Nanobody mutations against a lipocalin-like domain-containing protein

Target, a lipocalin-like domain-containing protein: MKKSIIFCALLVLFCSCSNDNIKAVTTDYQGKWELYQMSGNIPNGETTGAAMEWQEYYFFNTDGSFTKSRTRNGTKTEISGTYIITKIQEESFLELTYKTNSELIGSCYGNNKEELTILPNSVLSSSWKNCDGPGLEYKKTN

Starting nanobody (VHH): EVQLVESGGGVVQPGGSLRLSCVASRITYDLNIMAWYRQTPGNQRDWLATIFSSGNTNYADSVKGRFTVSRDNAKNTVYLQMNSLRPEDTALYYCRDLLYDYWGQGTLVTVSS

Folding the sequences together gives this model.
């Protein structure tokens, strides 16, 4: 039995059948998404509106680019990147890639990437809370 | 800094085809997200198509079914195949590195009888 070829063919078949498609980024996520709620390990829970430590939004474009804008203490900072939609098991995510490192990137990994979980009712939730970052929730406001 | 150079523009009759090329001198960070745009005088640039590192593509409704974006990573080149060309496709065509926001100088396509 010289079955190295059979083993390679079986691996190819598994890879071919396992996942269907990465979705296009010109979907219903285009537009302005504003931070509406912050949470974290701070006592007494969430803040909203003007009580939040900063104001922030994303603008996702149909071409696959985005901007992120944060206003903190009256100063507006803006950075840009690209995004894709990724599905892992039953959860869908926006995966954001930035051209340079920045303090505006809310990420556990330090790799110029950011992840927003797509939740029901047009809500995006930052994954930054998974490593002691704040809970950040965004809704579409166009 | 990356230099993008478009080529393949020219004059073509309605119903004709052209293939545009965009050669990148280098892409050192996110090599694989490229897009095509076009511009007519007095108007903003219109997005046409994006091609991702996965090979996945997105198209504007105005060109879907007529235009095809593709890539050849070995040549560091992205292509736009334009079929069934119409006079309203007459424009200056640009490629863009979507992450770093680098643009080429454009290549002119004229569709006239």
């Amino acid at each position: 039995m010289k079955k190295s070829i059979i083993f390679c063919a079986l691996l190819v078949l598994f890879c071919s059948c396992s996942n269907d498609n990465i979705k296009a980024v010109t979907t219903d996520y285009q537009g302005k998404w504003e931070l509406y709620q912050m949470s974290g390990n701070i006592p007494n829970g969430e803040t909203t509106g003007a009580a939040m430590e900063w104001q922030e939004y994303y603008f996702f474009n149909t071409d696959g680019s985005f901007t992120k804008s944060r206003t903190r203490n009256g100063t507006k900072t803006e950075i840009s990147g690209t995004y894709i939609i990724t599905k892992i098991q039953e959860e869908s995510f926006l995966e954001l890639t930035y051209k340079t490192n920045s303090e505006l990137i809310g990420s556990c990994y330090g790799n110029n990437k950011e992840e927003l979980t797509i939740l029901p009712n047009s809500v995006l939730s930052s994954s930054w809370k998974n490593c002691d970052g704040p809970g950040l929730e965004y809704k579409k406001t166009n | 800094e990356v230099q993008l150079v478009e080529s393949g523009g020219g004059v073509v009759q309605p119903g004709g085809s052209l293939r545009l090329s965009c050669v990148a001198s280098r892409i050192t960070y996110d090599l694989n997200i490229m897009a095509w745009y076009r511009q007519t005088p007095g108007n903003q640039r219109d997005w046409l198509a994006t091609i991702f590192s996965s090979g996945n593509t997105n198209y504007a409704d105005s060109v879907k079914g007529r235009f095809t974006v593709s890539r050849d990573n070995a040549k560091n080149t992205v292509y736009l195949q334009m079929n069934s060309l119409r006079p309203e496709d007459t424009a200056l065509y640009y490629c863009r590195d979507l992450l770093y926001d680098y643009w080429g100088q454009g290549t002119l396509v004229t569709v006239s009888s």

The site comprises strand and loop residues of the target: Lys23 to Thr27, Thr62 to Ser65, Gly81 to Ile84, and Thr97 to Lys99. The starting binder surrounds target Asp63 with Tyr37, Trp47, Thr50 and Arg96, while its Ile33, Leu98 and Leu99 meet target Thr82. Numbering is sequential along each chain and follows no antibody scheme.

No experimental affinity data support these notes; structures and outcomes alike are predictions. Each mutant is built on the best design so far, called the template, and compared with it.

Mutant 1. Histidine in place of Asn56 is predicted to leave the binder holding the target far less tightly. This CDR2 asparagine has no steady target contact, yet with histidine the complex cannot be modelled confidently. The ring may be too bulky, but the contacts do not explain the loss.

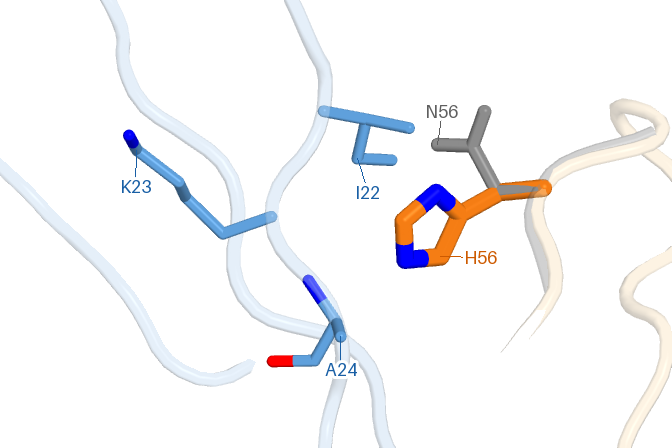
Histidine in place of Asn56, overlaid on the earlier pose near target Ile22, Lys23 and Ala24, with the old side chain gray, the new one orange and the target blue. In every panel, a dashed line is a polar contact in that particular model; the description keeps to bonds found in a majority of the models.

Mutant 2. The binder with tyrosine in place of Arg96 is expected to underperform the template by a wide margin. Arg96, in CDR3, forms a salt bridge with target Asp63, whereas the mutant has no reliable binding geometry. A neutral phenol presumably cannot replace the positive charge that complements the carboxylate.

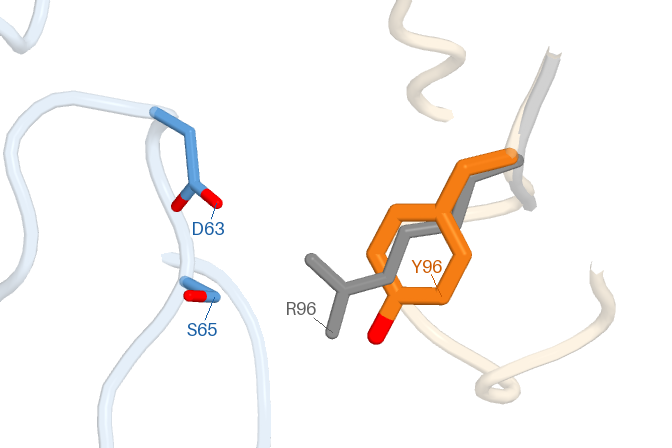
Tyrosine in place of Arg96, overlaid near target Asp63 and Ser65.

Mutant 3. Predicted binding with isoleucine in place of Leu98 is much weaker. The CDR3 leucine lies against target Asp63, Gly64, Ser65 and Thr82, and the mutant's placement is uncertain. The two residues match in size, so the likely problem is shape: isoleucine branches closer to the backbone.

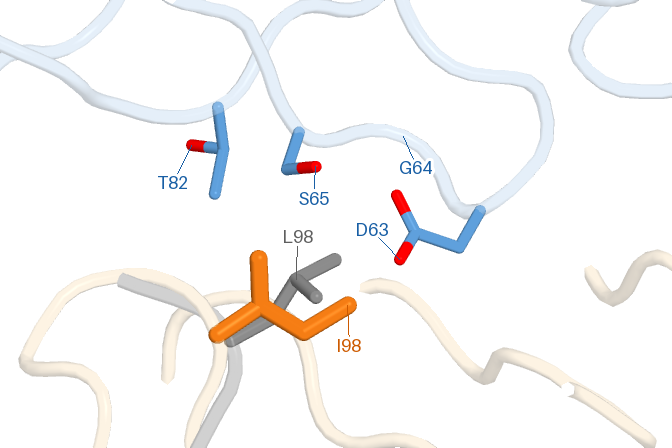
Isoleucine in place of Leu98, with target Asp63, Gly64, Ser65 and Thr82.

Mutant 4. Applied to this binder, tyrosine in place of Asp30 is predicted to be detrimental to binding. Asp30, in CDR1, only grazes target Thr97, and the mutant gives no dependable complex. So light a contact does not show whether the lost charge or the added bulk matters.

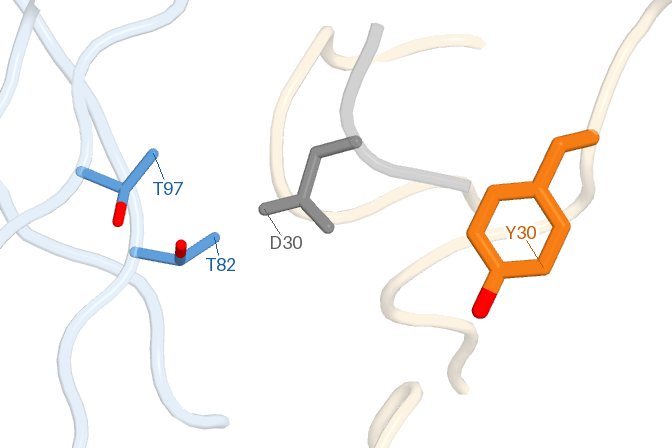
Tyrosine in place of Asp30, overlaid near target Thr82 and Thr97.

Mutant 5. Serine in place of Asn56 helps predicted binding, and this mutant becomes the template. Neither residue contacts the target steadily, so no direct interaction accounts for the gain. Together with the histidine result, it suggests that a small side chain suits this position.

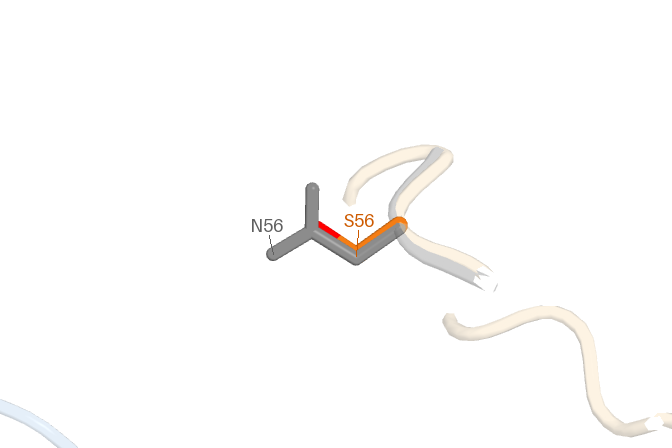
Serine in place of Asn56, with no target residue close enough to draw.

Mutant 6. Serine in place of Phe52, tyrosine in place of Ser54 and leucine in place of Asn58 together leave the binder gripping more tightly in the model. All three CDR2 mutations are carried forward. Phe52 rests on target Thr26 and Ile84, whereas Ser52 just brushes target Val25. Position 54, previously without a steady partner, now meets target Lys23. Position 58 trades a hydrogen bond to target Thr26 for packing along Val25, Thr26 and Thr27, whose methyl groups plausibly suit leucine. The binder also shifts, and its Ser56 now touches target Ala24 and hydrogen bonds to the Val25 backbone. No single mutation can be given the credit.

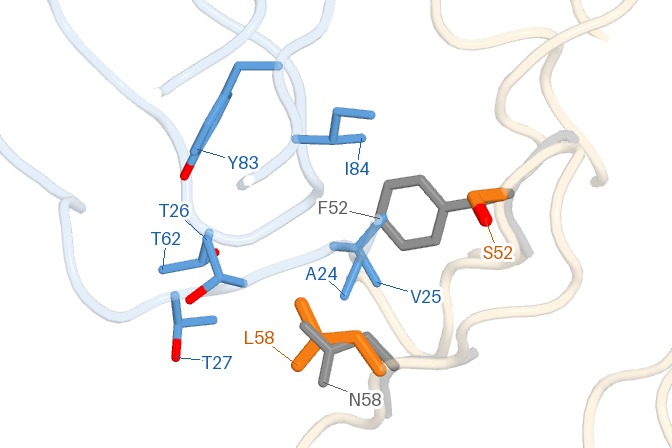
Leucine in place of Asn58 and serine in place of Phe52, with target residues including Ala24 to Thr27 and Ile84.

Mutant 7. The binder with valines in place of Thr50 and Thr57, and asparagine in place of Leu58, is predicted to fall far short of the template. In the template, Thr50 hydrogen bonds to the backbone of target Asp63, Thr57 skims target Val25, and Leu58 covers target Val25 to Thr27. The mutant cannot be placed reliably. Valine lacks the hydroxyl for that hydrogen bond and asparagine offers less nonpolar surface, but their effects cannot be separated.

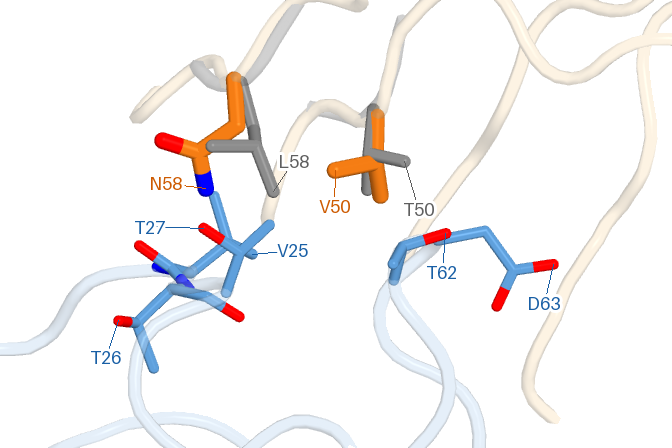
Asparagine in place of Leu58 and valine in place of Thr50, overlaid near target Val25 to Thr27, Thr62 and Asp63.

Mutant 8. Computed binding with serine in place of Ile33 is much weaker. This CDR1 position still touches target Thr82, but the binder moves. Its Trp47, Tyr54 and Leu99 gain contacts with target Thr62, Ile84 and Gly81 respectively, while Tyr54 leaves target Lys23 and Ser56 loses both its packing and its hydrogen bond. Isoleucine's bulk may set the angle that lets CDR2 reach those partners.

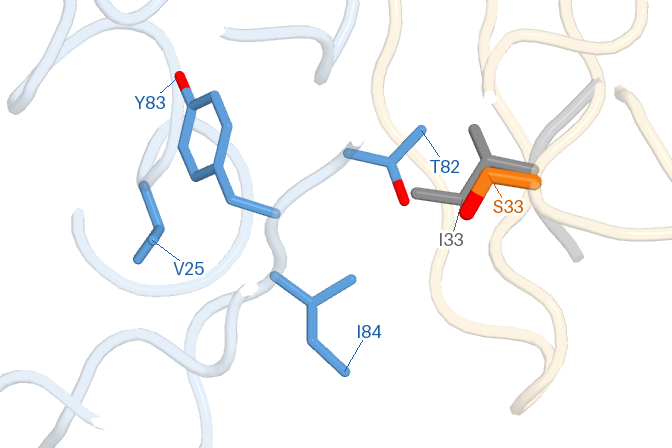
Serine in place of Ile33, with target Val25 and Thr82 to Ile84.

Mutant 9. Applied together, arginine in place of Thr50, glutamate in place of Tyr54 and histidine in place of Leu58 are predicted to be very detrimental. The old residues engage the target's Asp63 backbone, Lys23, and Val25 to Thr27; the new set yields no trustworthy arrangement. Although the added charges look complementary to Asp63 and Lys23, crowding or lost packing may outweigh any attraction. The responsible mutation is not isolated.

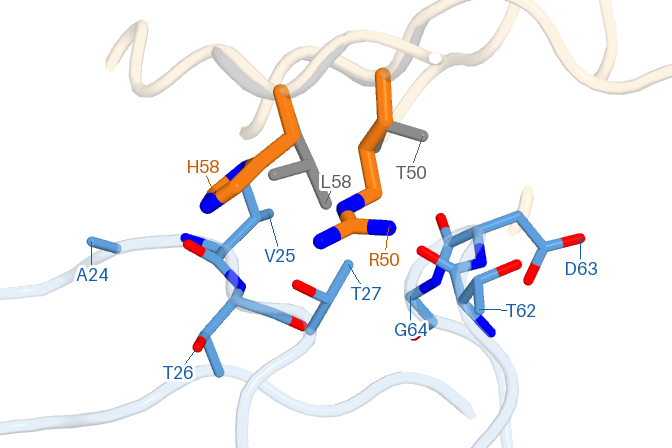
Histidine in place of Leu58 and arginine in place of Thr50, overlaid near target Ala24 to Thr27 and Thr62 to Gly64.

Mutant 10. Alanine in place of Ile33 greatly hurts predicted binding. Isoleucine sits against target Thr82, and with alanine the binder's position is uncertain. Since nonpolar alanine and polar serine both fare poorly, lost volume is the likely common cause.

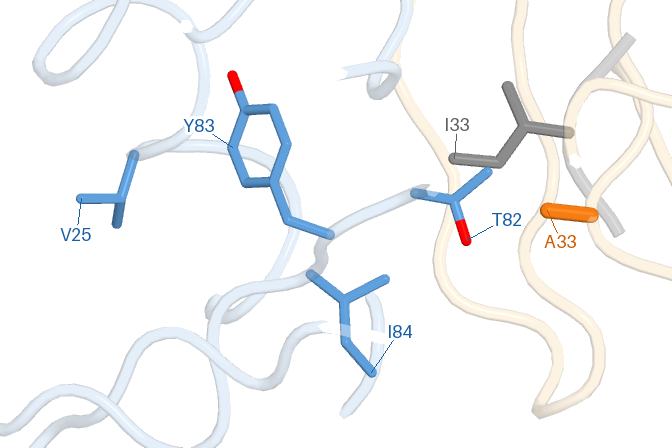
Alanine in place of Ile33, with target Val25 and Thr82 to Ile84.

Mutant 11. Tryptophan in place of Tyr100 is expected to leave the binder attached about as tightly. Either CDR3 ring lies against target Lys99, probably along its hydrocarbon stem, and the larger ring adds no evident benefit. The template keeps tyrosine.

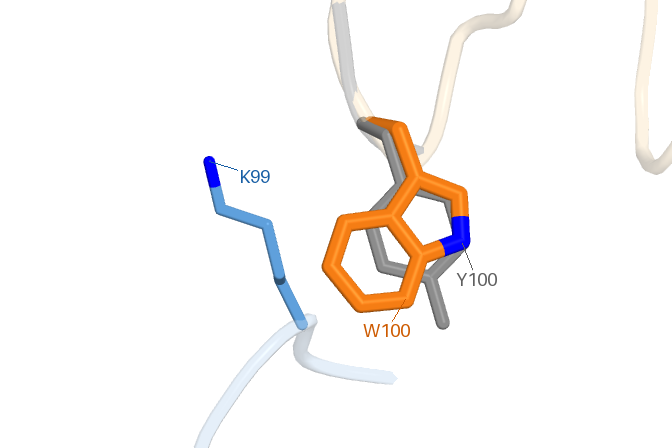
Tryptophan in place of Tyr100, with target Lys99.

Mutant 12. The binder with glycine in place of Leu99 trails far behind the template in predicted binding. This CDR3 leucine spans target Thr82, Thr97, Tyr98 and Lys99, and no convincing complex emerges without it. Glycine removes that packing surface and may also loosen the loop.

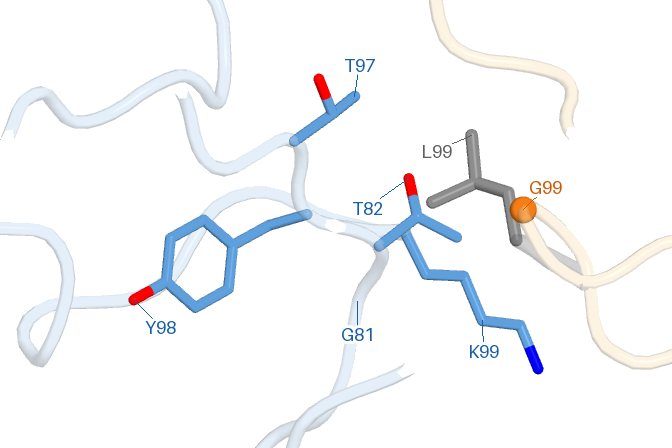
Glycine in place of Leu99, overlaid near target Gly81, Thr82 and Thr97 to Lys99.

Mutant 13. Modelled binding with arginine in place of Leu98 is much weaker. Leucine's fit against target Asp63 to Ser65 and Thr82 gives way to an unresolved interface. Despite the nearby carboxylate, a long charged side chain seems ill suited to this spot.

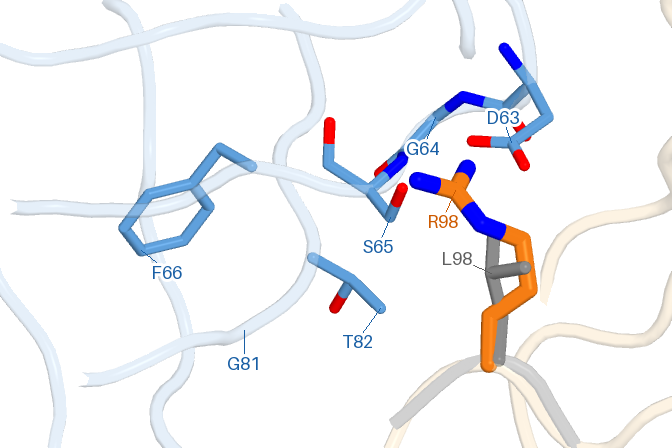
Arginine in place of Leu98, overlaid near target Asp63 to Phe66, Gly81 and Thr82.

Mutant 14. Applied to this template, leucine in place of Ser52 is predicted to be strongly detrimental. Serine makes only glancing contact with target Val25, and the mutant has no well-defined placement. Earlier templates accommodate phenylalanine here, so any need for a small residue probably belongs to the remodelled CDR2 and its shifted position.

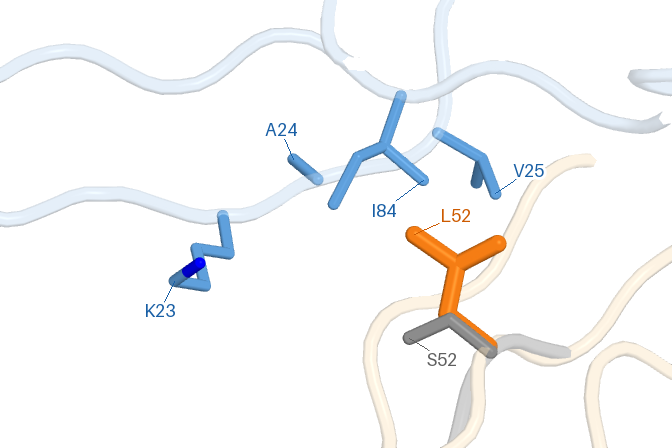
Leucine in place of Ser52, overlaid near target Lys23 to Val25 and Ile84.

Mutant 15. Glycine in place of Tyr29 helps computed binding and joins the template. This CDR1 position has no steady target contact before or after, although binder Tyr54 gains contact with target Ile84. The effect may be indirect, through the backbone conformations that glycine allows.

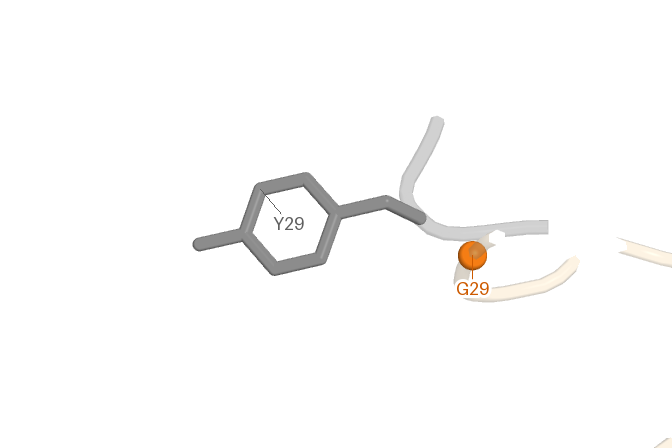
Glycine in place of Tyr29, with no target residue close enough to draw.

Mutant 16. Glutamate in place of Leu98 is predicted to leave the binder far more loosely bound. Leucine fits against target Asp63 to Ser65 and Thr82, whereas the mutant cannot be positioned with confidence. Repulsion from Asp63 may contribute, but the three substitutions here together point to a need for leucine's nonpolar shape.

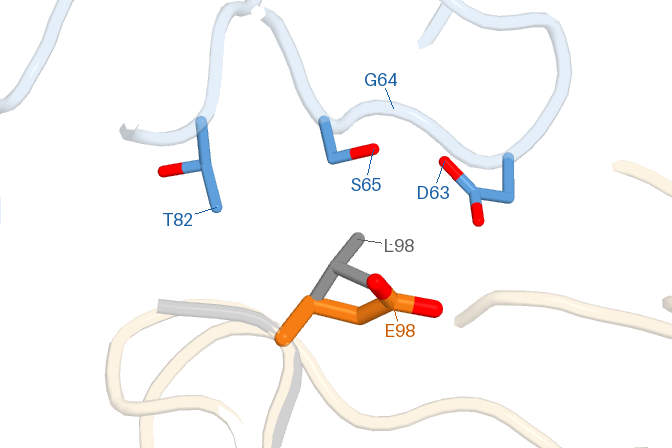
Glutamate in place of Leu98, overlaid near target Asp63 to Ser65 and Thr82.

Mutant 17. The binder with aspartate in place of Asn32 is predicted to outbind the template, and replaces it. Neither CDR1 residue has a steady target partner, and binder Tyr54 loses its contact with target Ile84. The contacts do not explain the gain, though they suggest that touching Ile84 is dispensable.

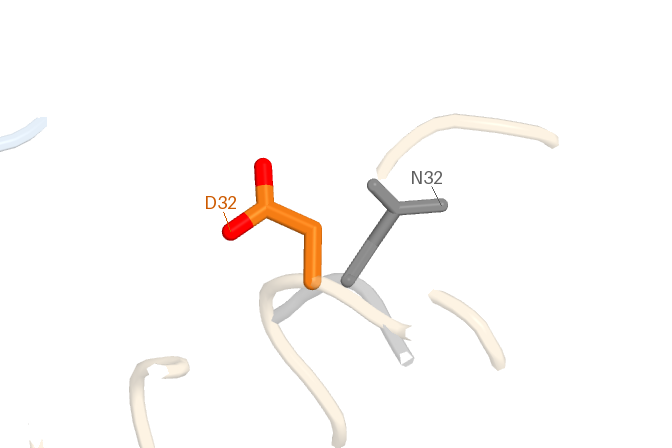
Aspartate in place of Asn32, with no target residue close enough to draw.

The best design is mutant 17, carrying Gly29, Asp32, Ser52, Tyr54, Ser56 and Leu58. Its interface is modelled confidently, and its predicted binding is far better than the starting nanobody's.

Final sequence: EVQLVESGGGVVQPGGSLRLSCVASRITGDLDIMAWYRQTPGNQRDWLATISSYGSTLYADSVKGRFTVSRDNAKNTVYLQMNSLRPEDTALYYCRDLLYDYWGQGTLVTVSS

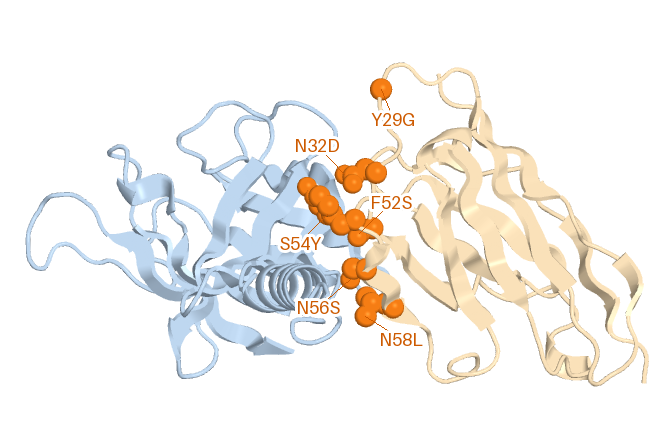
The final complex, with the target pale blue, the binder pale orange and the side chains that differ from the start as orange spheres.

The predictions favor a binder that encloses target Asp63, with a positive charge from Arg96, hydrogen bonds from Tyr37 and Thr50, and packing from Trp47. Of these, only Arg96 is tested alone. Around target Thr82 they favor the full nonpolar side chains of Ile33, Leu98 and Leu99, and against target Lys99 either tyrosine or tryptophan at binder position 100. Along target Lys23 to Thr27 they favor small serines at binder positions 52 and 56, combined with the larger packing surfaces of Tyr54 and Leu58. Binder Gly29 and Asp32 help without steady contacts of their own.

The predictions argue against shrinking binder positions 33 or 99, enlarging 52 in the remodelled CDR2, placing histidine at 56 or tyrosine at 30 or 96, and changing the branching or charge of Leu98. A nearby opposite charge on the target appears to be too little reason to give up a side chain that already fits.